# Editing a helical minibinder against a PilZ domain-containing protein

A methionine sits in the middle of the binding site on the PilZ domain-containing protein from Neptunomonas. Its flexible, nonpolar side chain projects from a helix, with a tyrosine one turn before it and a valine one turn after. In the starting design, a 64-residue minibinder, both helices meet this methionine.

Target sequence: MPRQYIRHPAQIPIQVEDASHTLECPAQTHNISLGGLACESRLAFSPGDRVEIVIPILQPAFSAQGHVMWCEKYIDHFLLGIGFDNLQQVYAIRMIEQVCHIEQYKQSIEKNGRAITTEEAALEWISKYAKEFPKLH

Starting binder: MSKKSKFSSLLEYAIYFLAKFFFEDFKEKFGDEYSEEEIEELEKELDKLIDSILYYFIRLEKNR

Backbone model:
Amino acid sequence: MPRQYIRHPAQIPIQVEDASHTLECPAQTHNISLGGLACESRLAFSPGDRVEIVIPILQPAFSAQGHVMWCEKYIDHFLLGIGFDNLQQVYAIRMIEQVCHIEQYKQSIEKNGRAITTEEAALEWISKYAKEFPKLH
Amino acid sequence: MSKKSKFSSLLEYAIYFLAKFFFEDFKEKFGDEYSEEEIEELEKELDKLIDSILYYFIRLEKNR
């Protein structure tokens, strides 16, 4: 999946570690979804490499096992596509997607001149999304 | 419906309910691939994830 998500606001710092944990690579996400994530890295990886993805801004840090699907070289960095290794992490990935969406929503509202707290932005976003969950109420 | 009427805020309730919705969807689609013990462990991890997300939002507000 060579798709790049050049959506600016939802860049989350992550760490990408090889399976032996002997190499840590700070990276920034460009997107996260059920199909995997795309991130920017200073280090190259090879397709098939097993990696651990760690999101340290969450407390406790979220981690997941994955594998490199593709790696594209650029002038001063690499873009990685990483697939998740098991489906039990689907619900967690969905929640992290919502965190990213809430941040994007907040920034959009503030760009249009309306002051909004993170809690207000989250409630507004979830309220709009909740209409798609008939059992939410 | 909520079994957690003691939530301290609407945000806490909303995040919890959304997470449980995604977890129930996961169980419906993939639950047969896991033992009862594995599902219980995943539910504990979900609770940790919920707390982590709420903490992240609180921390984000303090940095503004």
């Amino acid at each position: 999946m060579p798709r790049q998500y050049i959506r600016h606001p939802a860049q989350i710092p992550i760490q990408v570690e090889d399976a032996s944990h002997t190499l840590e690579c700070p990276a920034q996400t460009h997107n996260i979804s059920l199909g995997g994530l795309a991130c920017e890295s200073r280090l190259a990886f090879s397709p098939g490499d097993r990696v651990e993805i760690v999101i340290p801004i969450l407390q406790p840090a979220f981690s997941a096992q994955g594998h490199v699907m593709w790696c594209e070289k650029y002038i001063d960095h690499f873009l990685l596509g990483i697939g998740f290794d098991n489906l039990q992490q689907v619900y967690a990935i969905r929640m992290i997607e919502q965190v990213c969406h809430i941040e994007q929503y907040k920034q959009s509202i503030e760009k249009n001149g309306r002051a909004i707290t993170t809690e207000e932005a989250a409630l507004e976003w979830i309220s709009k999304y909740a209409k798609e969950f008939p059992k939410l109420h | 419906m909520s079994k957690k009427s003691k939530f301290s805020s609407l945000l806490e309730y909303a995040i919890y309910f959304l997470a449980k919705f995604f977890f129930e969807d996961f169980k419906e689609k993939f639950g047969d691939e896991y033992s009862e013990e594995e599902i219980e462990e995943l539910e504990k991890e979900l609770d940790k994830l919920i707390d982590s997300i709420l903490y992240y939002f609180i921390r984000l507000e303090k940095n503004r």

All structures here are computed, and each edit's effect is inferred from a predicted interface rather than measured.

The binder's first helix runs past the target's L123, F133 and Y91, while the second crosses V99 and reaches the loop from I57 to Q59. The methionine they share is M95. Each step makes one edit to the best design so far, and only a predicted improvement is carried forward.

## Step 1: K29N

The binder's K29, in the first helix, has no lasting contact with the target. Incorporating K29N is predicted to reduce affinity.

N29 makes no lasting contact either. Elsewhere, the binder's F22 leaves the target's Y91, and its D25 gains a salt bridge to R94. These shifts do not clearly explain the result, though asparagine's poor fit to helices may contribute.

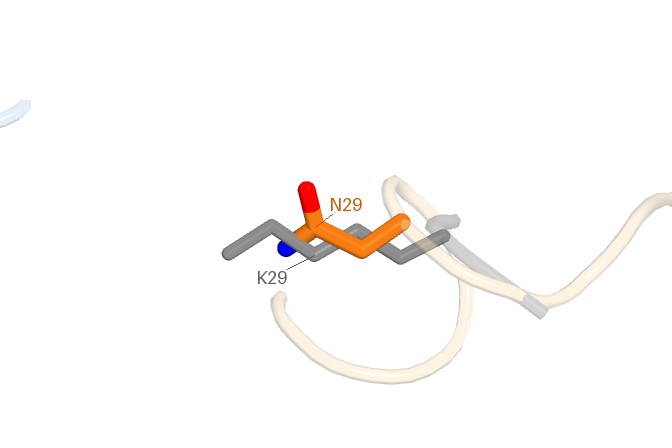
K29N, with the old side chain gray and the new one orange; target residues, blue in the close-ups, are too distant to appear here. Here and below, any dashes link polar atoms that lie close in one sampled model; only those that persist from model to model count as bonds in the text.

## Step 2: S52T

S52, in the binder's second helix, rests against the target's L58 and Q59 and hydrogen-bonds to the Q59 backbone. Against the best design so far, S52T is predicted to bind far more weakly.

The variant cannot be placed on the target reliably. Threonine keeps the hydroxyl but adds a methyl group, which may crowd the target's loop or turn the hydroxyl away from its partner.

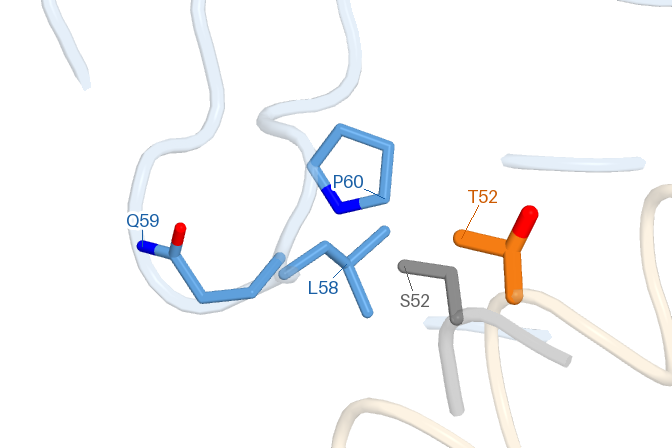
S52T beside the target's L58, Q59 and P60.

## Step 3: F57V

Further along that helix, the binder's F57 lies on the target's V99, I102 and T118. For the F57V variant, the modelled interface binds far worse.

No dependable arrangement of the complex emerges. Valine is hydrophobic too, but it is probably too short to span the target helices that the ring bridges.

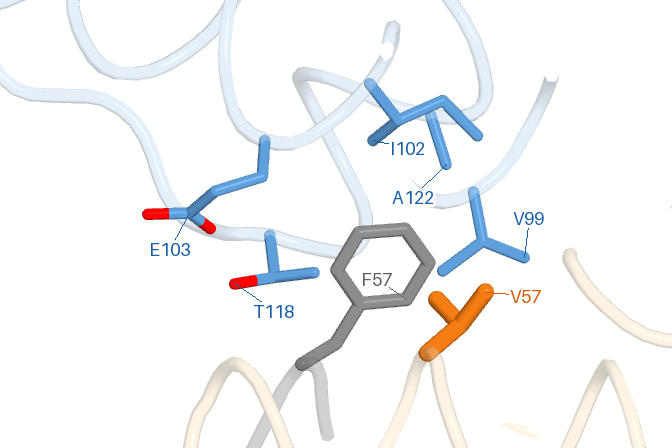
F57V among the target's V99, I102, E103, T118 and A122.

## Step 4: L11N

L11, early in the binder's first helix, leans on the target's E119. Introducing L11N is expected to cut affinity sharply.

The binder's position becomes uncertain, so N11's contacts cannot be read. Glutamate has a nonpolar stem beneath its charge, and leucine likely covers that stem better than a small polar amide can.

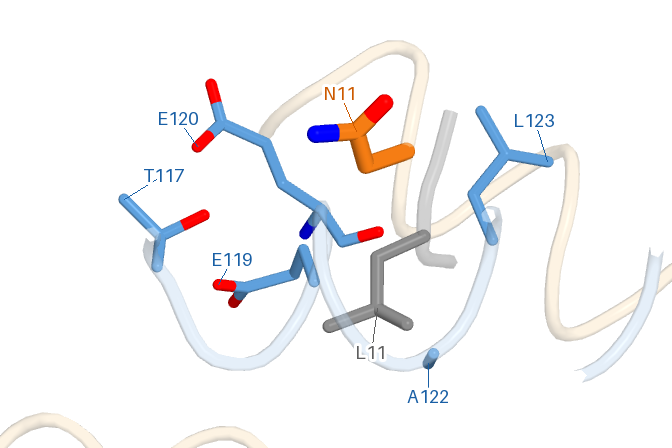
L11N near the target's T117, E119, E120, A122 and L123.

## Step 5: R59E

The binder's R59, in the second helix, donates a hydrogen bond to the backbone of the target's I57. Compared with the best design so far, R59E gives weaker predicted binding.

E59 has no persistent partner on the target. Glutamate cannot donate a hydrogen bond to a backbone carbonyl, which plausibly accounts for the loss.

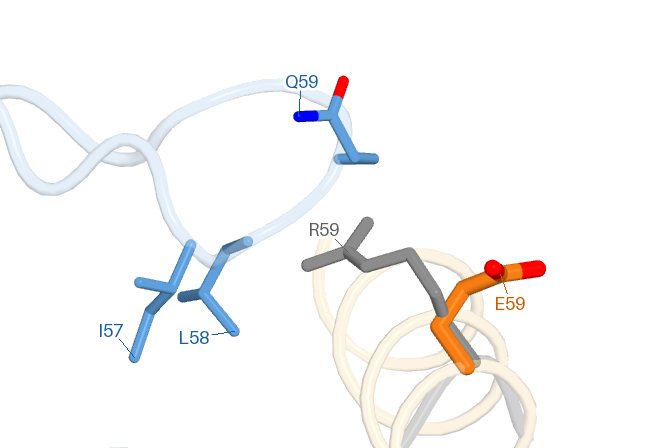
R59E alongside the target's I57, L58 and Q59.

## Step 6: L11D

This edit puts aspartate in place of the binder's L11, which still touches the target's E119. The L11D interface is computed to bind much worse.

As with asparagine, there is no trustworthy placement. The shared cause is probably the loss of leucine's nonpolar surface, and aspartate may add repulsion from the target's E119 and E120.

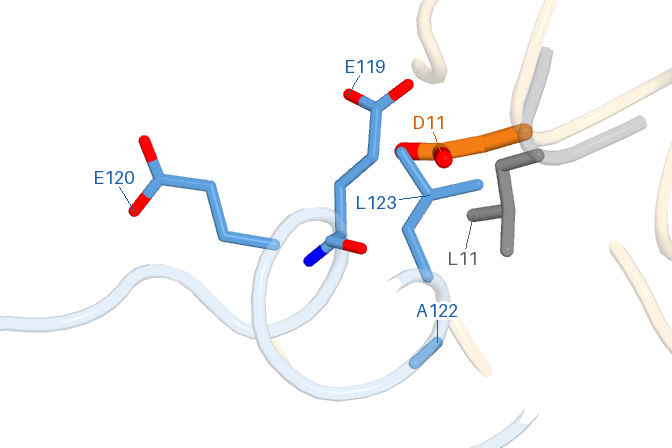
L11D, laid onto the earlier design's pose, with the target's E119, E120, A122 and L123.

## Step 7: F21I

F21, in the binder's first helix, meets another aromatic ring, the target's F133. Incorporating F21I is predicted to boost affinity, and the variant becomes the best design so far.

I21 keeps F133 and adds the target's A130 and P134. Other binder residues gain contacts too: L18 with I126, D25 with P134, and F30 with Y91. The compact, branched side chain may let the whole helix settle more closely than the ring allows.

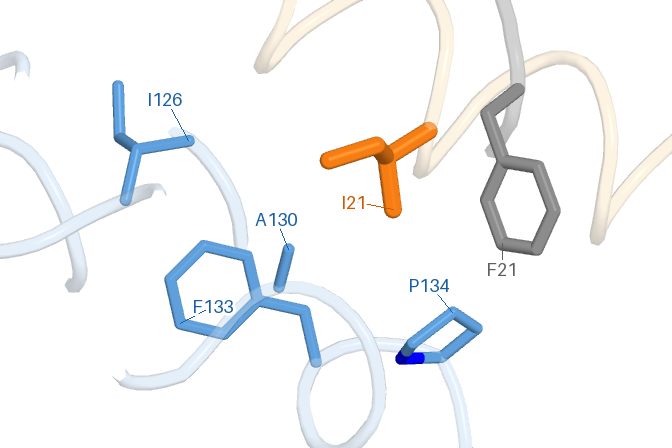
F21I facing the target's I126, A130, F133 and P134.

## Step 8: M1Q

M1, in the loop that begins the binder, has no stable contact with the target. M1Q and the best design so far are about equivalent in predicted binding, so methionine stays.

Q1 is just as detached, which likely explains the indifference. The binder's I21 loses touch with the target's P134 at no evident cost.

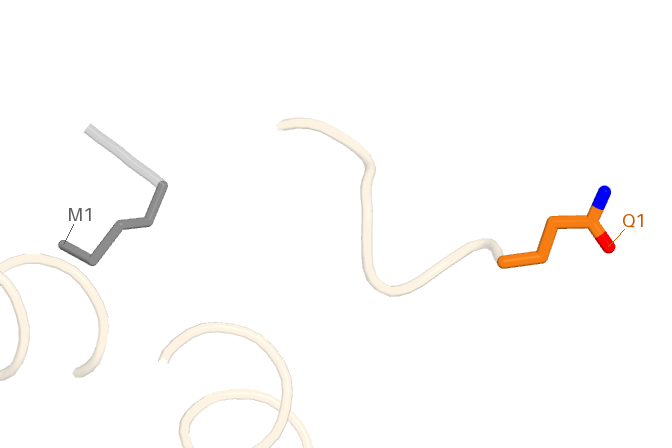
M1Q, with the old binder laid onto the new pose and no target residue near enough to draw.

## Step 9: I21Y

The binder's I21 now sits against the target's A130, F133 and P134. For the I21Y variant, modelled binding is far worse.

Y21 touches only F133, as phenylalanine does. The binder's D25 also loses P134, F30 loses Y91, and L11 loses T118. Both aromatic residues trail isoleucine here, suggesting that a large ring hinders the seating of the helix.

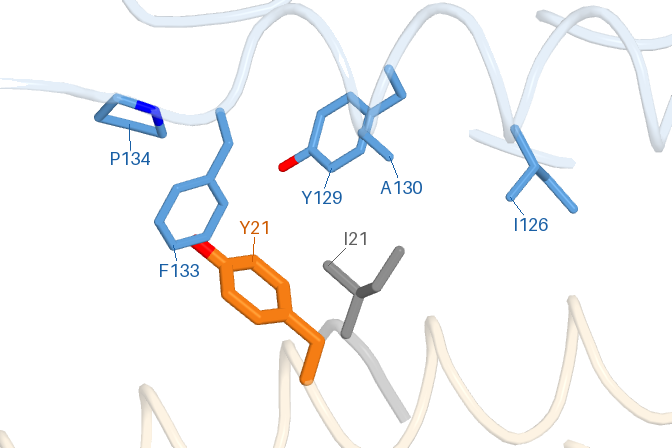
I21Y with the target's I126, Y129, A130, F133 and P134.

## Step 10: L46Q

L46, in the binder's second helix, only grazes the target's M95. Introducing L46Q is expected to lower affinity.

Q46 brushes the target's Q88 and M95, so its direct contacts explain little. Leucine may support the nonpolar packing between the binder's helices, where a polar amide would be less at home.

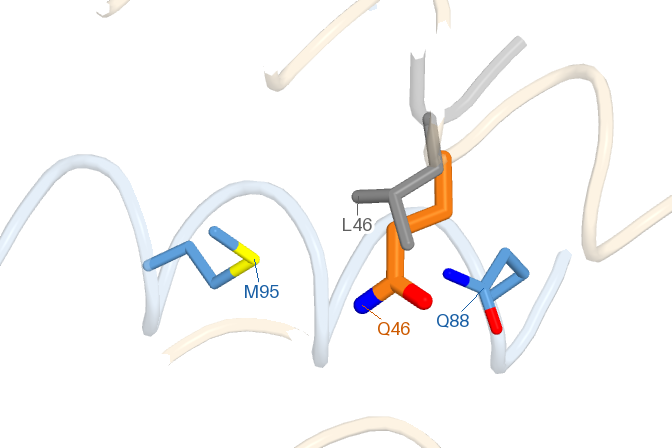
L46Q near the target's Q88 and M95.

## Step 11: F30M

Late in the first helix, the binder's F30 nestles against the target's L34, L87 and Y91. Relative to the best design so far, F30M is predicted to bind much more weakly.

M30 retains only L87, and among other losses the binder's F26 parts from L87 and its D25 from P134. A flexible chain apparently cannot cover this patch as a broad, rigid ring does.

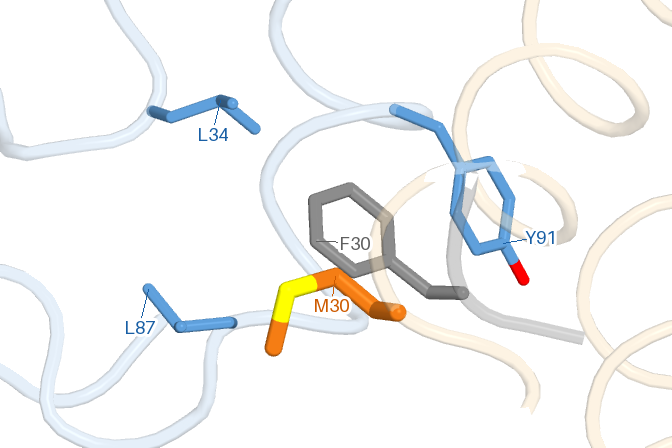
F30M beside the target's L34, L87 and Y91.

## Step 12: A14L

The small A14, in the binder's first helix, touches the target's L123. For the A14L variant, the modelled interface binds better, and the edit joins F21I in the best design so far.

L14 reaches the target's A122 as well as L123, and the binder's R59 gains a hydrogen bond to Q59. Some contacts lapse, including that of the binder's L10 with L123. Leucine probably fills nonpolar space that alanine leaves empty, while remaining well suited to a helix.

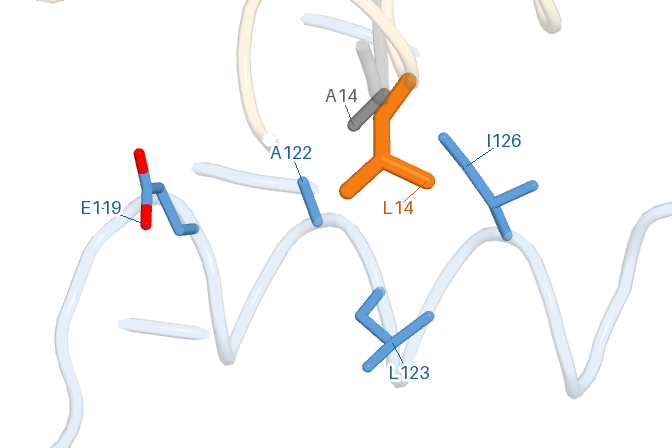
A14L facing the target's E119, A122, L123 and I126.

## Step 13: F30L

Leucine now replaces the binder's F30, whose ring contacts the target's L34, L87 and Y91. Incorporating F30L is predicted to reduce affinity greatly.

L30 holds only L34. Along the same helix, L18 loses the target's F133, I21 loses P134, and D25 no longer rests on Y91. As with methionine, hydrophobicity seems insufficient without the ring's size and shape.

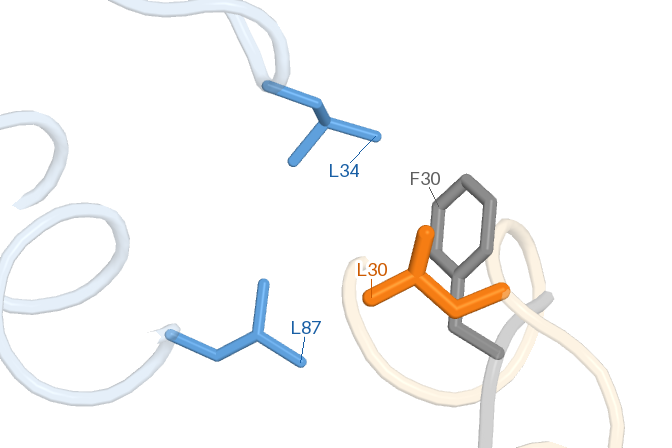
F30L, with the old binder laid onto the new pose, near the target's L34 and L87.

## Step 14: L49A

L49, in the binder's second helix, fits against the target's A92 and I96. Set against the best design so far, L49A has far weaker computed binding.

The binder finds no convincing position on the target. Trimming leucine to a methyl group likely leaves a cavity in the hydrophobic center of the interface.

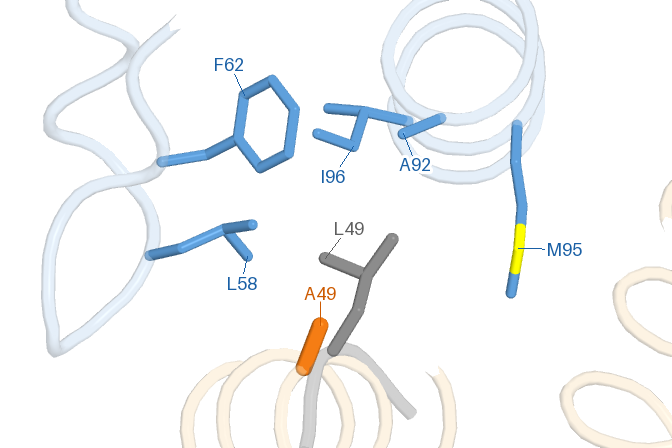
L49A, laid onto the earlier design's pose, among the target's L58, F62, A92, M95 and I96.

## Step 15: R64D

The binder's C-terminal R64 forms a salt bridge with the target's E103 but also lies near the positive K106. The R64D variant is predicted to bind worse.

D64 pairs with K106 but comes close to the target's negative E110. Either charge thus meets both attraction and repulsion, and the contacts do not settle why arginine is preferred. Its longer reach may help.

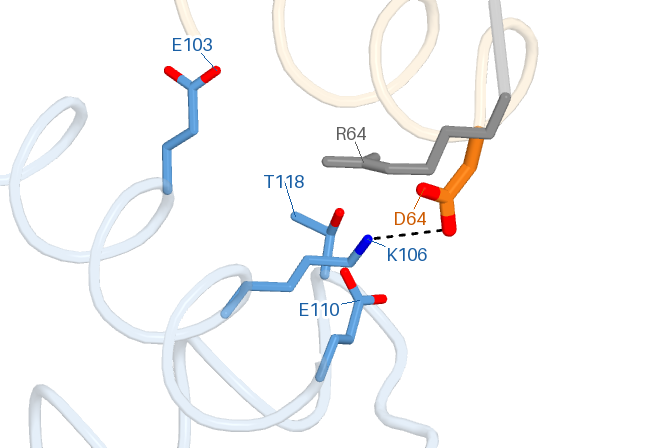
R64D with the target's E103, K106, E110 and T118.

## Step 16: F26L

F26, in the binder's first helix, lies across the target's Q88 and Y91. Introducing F26L is expected to bring a large drop in affinity.

L26 touches the same residues, so the local contacts leave the drop unexplained. Farther away, the binder's S52 and R59 lose their hydrogen bonds to the target's Q59. The ring may help set an angle of approach that matters across the interface.

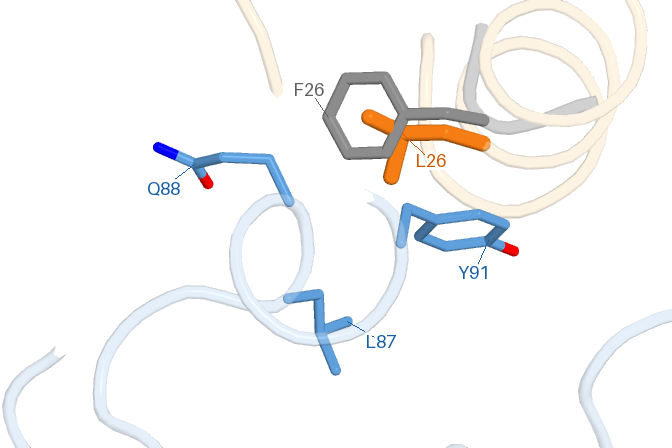
F26L next to the target's L87, Q88 and Y91.

## Step 17: F30I

Here isoleucine takes the place of the binder's F30 on the target patch of L34, L87 and Y91. Versus the best design so far, predicted binding for F30I is far weaker.

I30 only skims L87. The binder's I21 and D25 lose P134, and S52 loses its hydrogen bond, although I21 newly meets the target's L136 and F22 meets Y129. Methionine, leucine and isoleucine all cover less of the patch, which points to a need for phenylalanine's flat face.

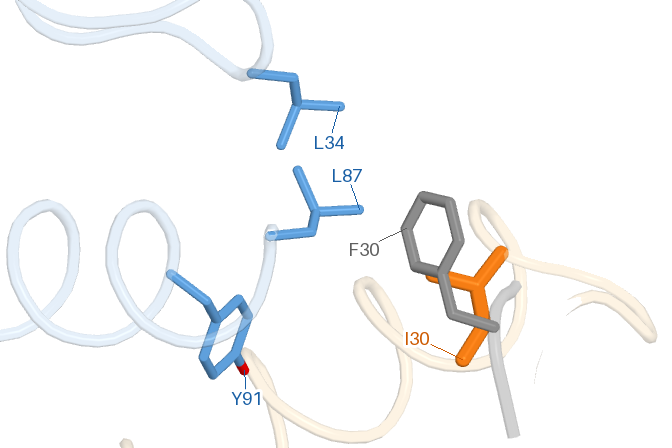
F30I beside the target's L34, L87 and Y91.

## Step 18: F26H

Histidine offers a smaller, more polar ring in place of the binder's F26, which touches the target's Q88 and Y91. For the F26H variant, the modelled interface binds much worse.

H26 contacts L87 and Y91 and hydrogen-bonds to the L87 backbone. Meanwhile, the binder's D25 loses its hydrogen bond to Y91, and L18 leaves the target's Q98. Taken with leucine, this suggests that the position needs a side chain both large and nonpolar, and that a new hydrogen bond does not compensate.

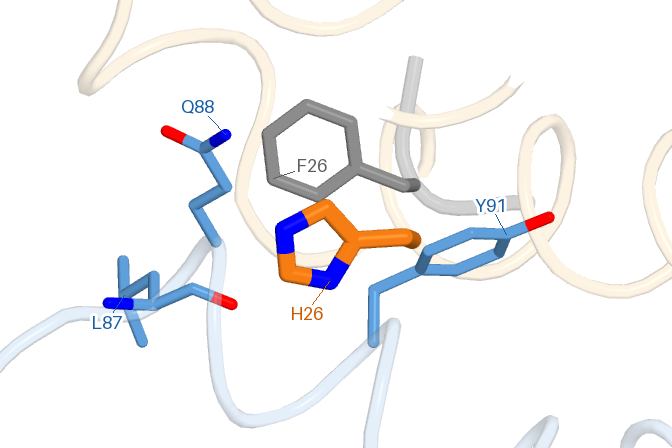
F26H next to the target's L87, Q88 and Y91.

## Step 19: I53G

I53, in the binder's second helix, presses on the target's M95 and V99. Incorporating I53G is predicted to reduce affinity severely.

The complex has no reliable modelled arrangement. Glycine removes the side chain and tends to loosen helices, so it probably costs both central packing and binder stability.

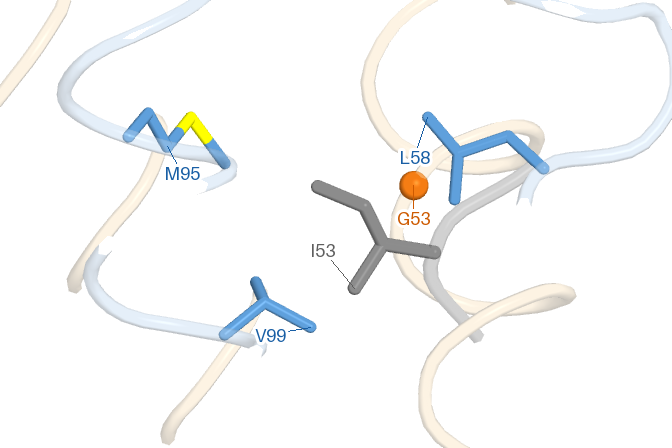
I53G, laid onto the earlier design's pose, with the target's L58, M95 and V99.

## The resulting design

The best design overall carries F21I and A14L, and its predicted binding is far better than that of the starting design. Its interface is modelled with confidence.

Final binder: MSKKSKFSSLLEYLIYFLAKIFFEDFKEKFGDEYSEEEIEELEKELDKLIDSILYYFIRLEKNR

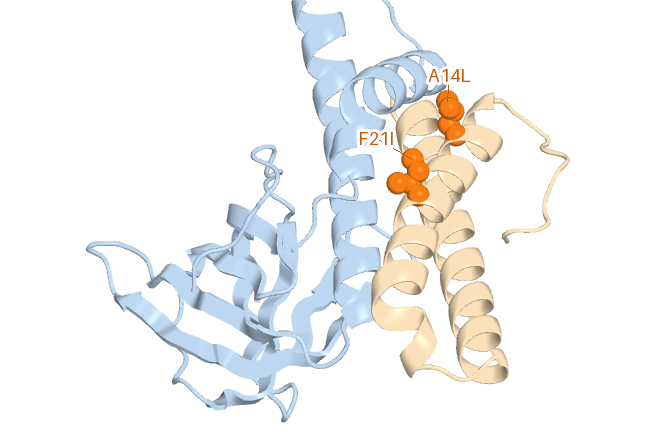
The whole final complex, with the target pale blue, the binder pale orange, and the side chains from A14L and F21I as orange spheres.

## What this target wants from a binder

The predictions favor a continuous nonpolar face over the target's helix from Y91 to I102. The binder's L18 and F22 cover M95 in the model, though neither is tested by an edit. L49, I53 and F57 appear to need their bulk, since shrinking any of them is very costly. Around the target's L87 and Y91, phenylalanine is favored at binder positions 26 and 30 over every substitute tried.

Toward the target's C-terminal end, the predictions favor aliphatic side chains on the binder: leucine at 11 against E119, leucine at 14 against A122 and L123, and isoleucine at 21 against F133. At the edges, they favor a small serine at 52 and an arginine at 59 for hydrogen bonds to the target's loop around Q59, plus an arginine at 64 near E103.

The same predictions argue against short polar residues at binder position 11, aromatic rings at 21, threonine at 52, and negative charges at 59 or 64. They also disfavor asparagine at 29 and glutamine at 46, so even positions with little or no target contact deserve care.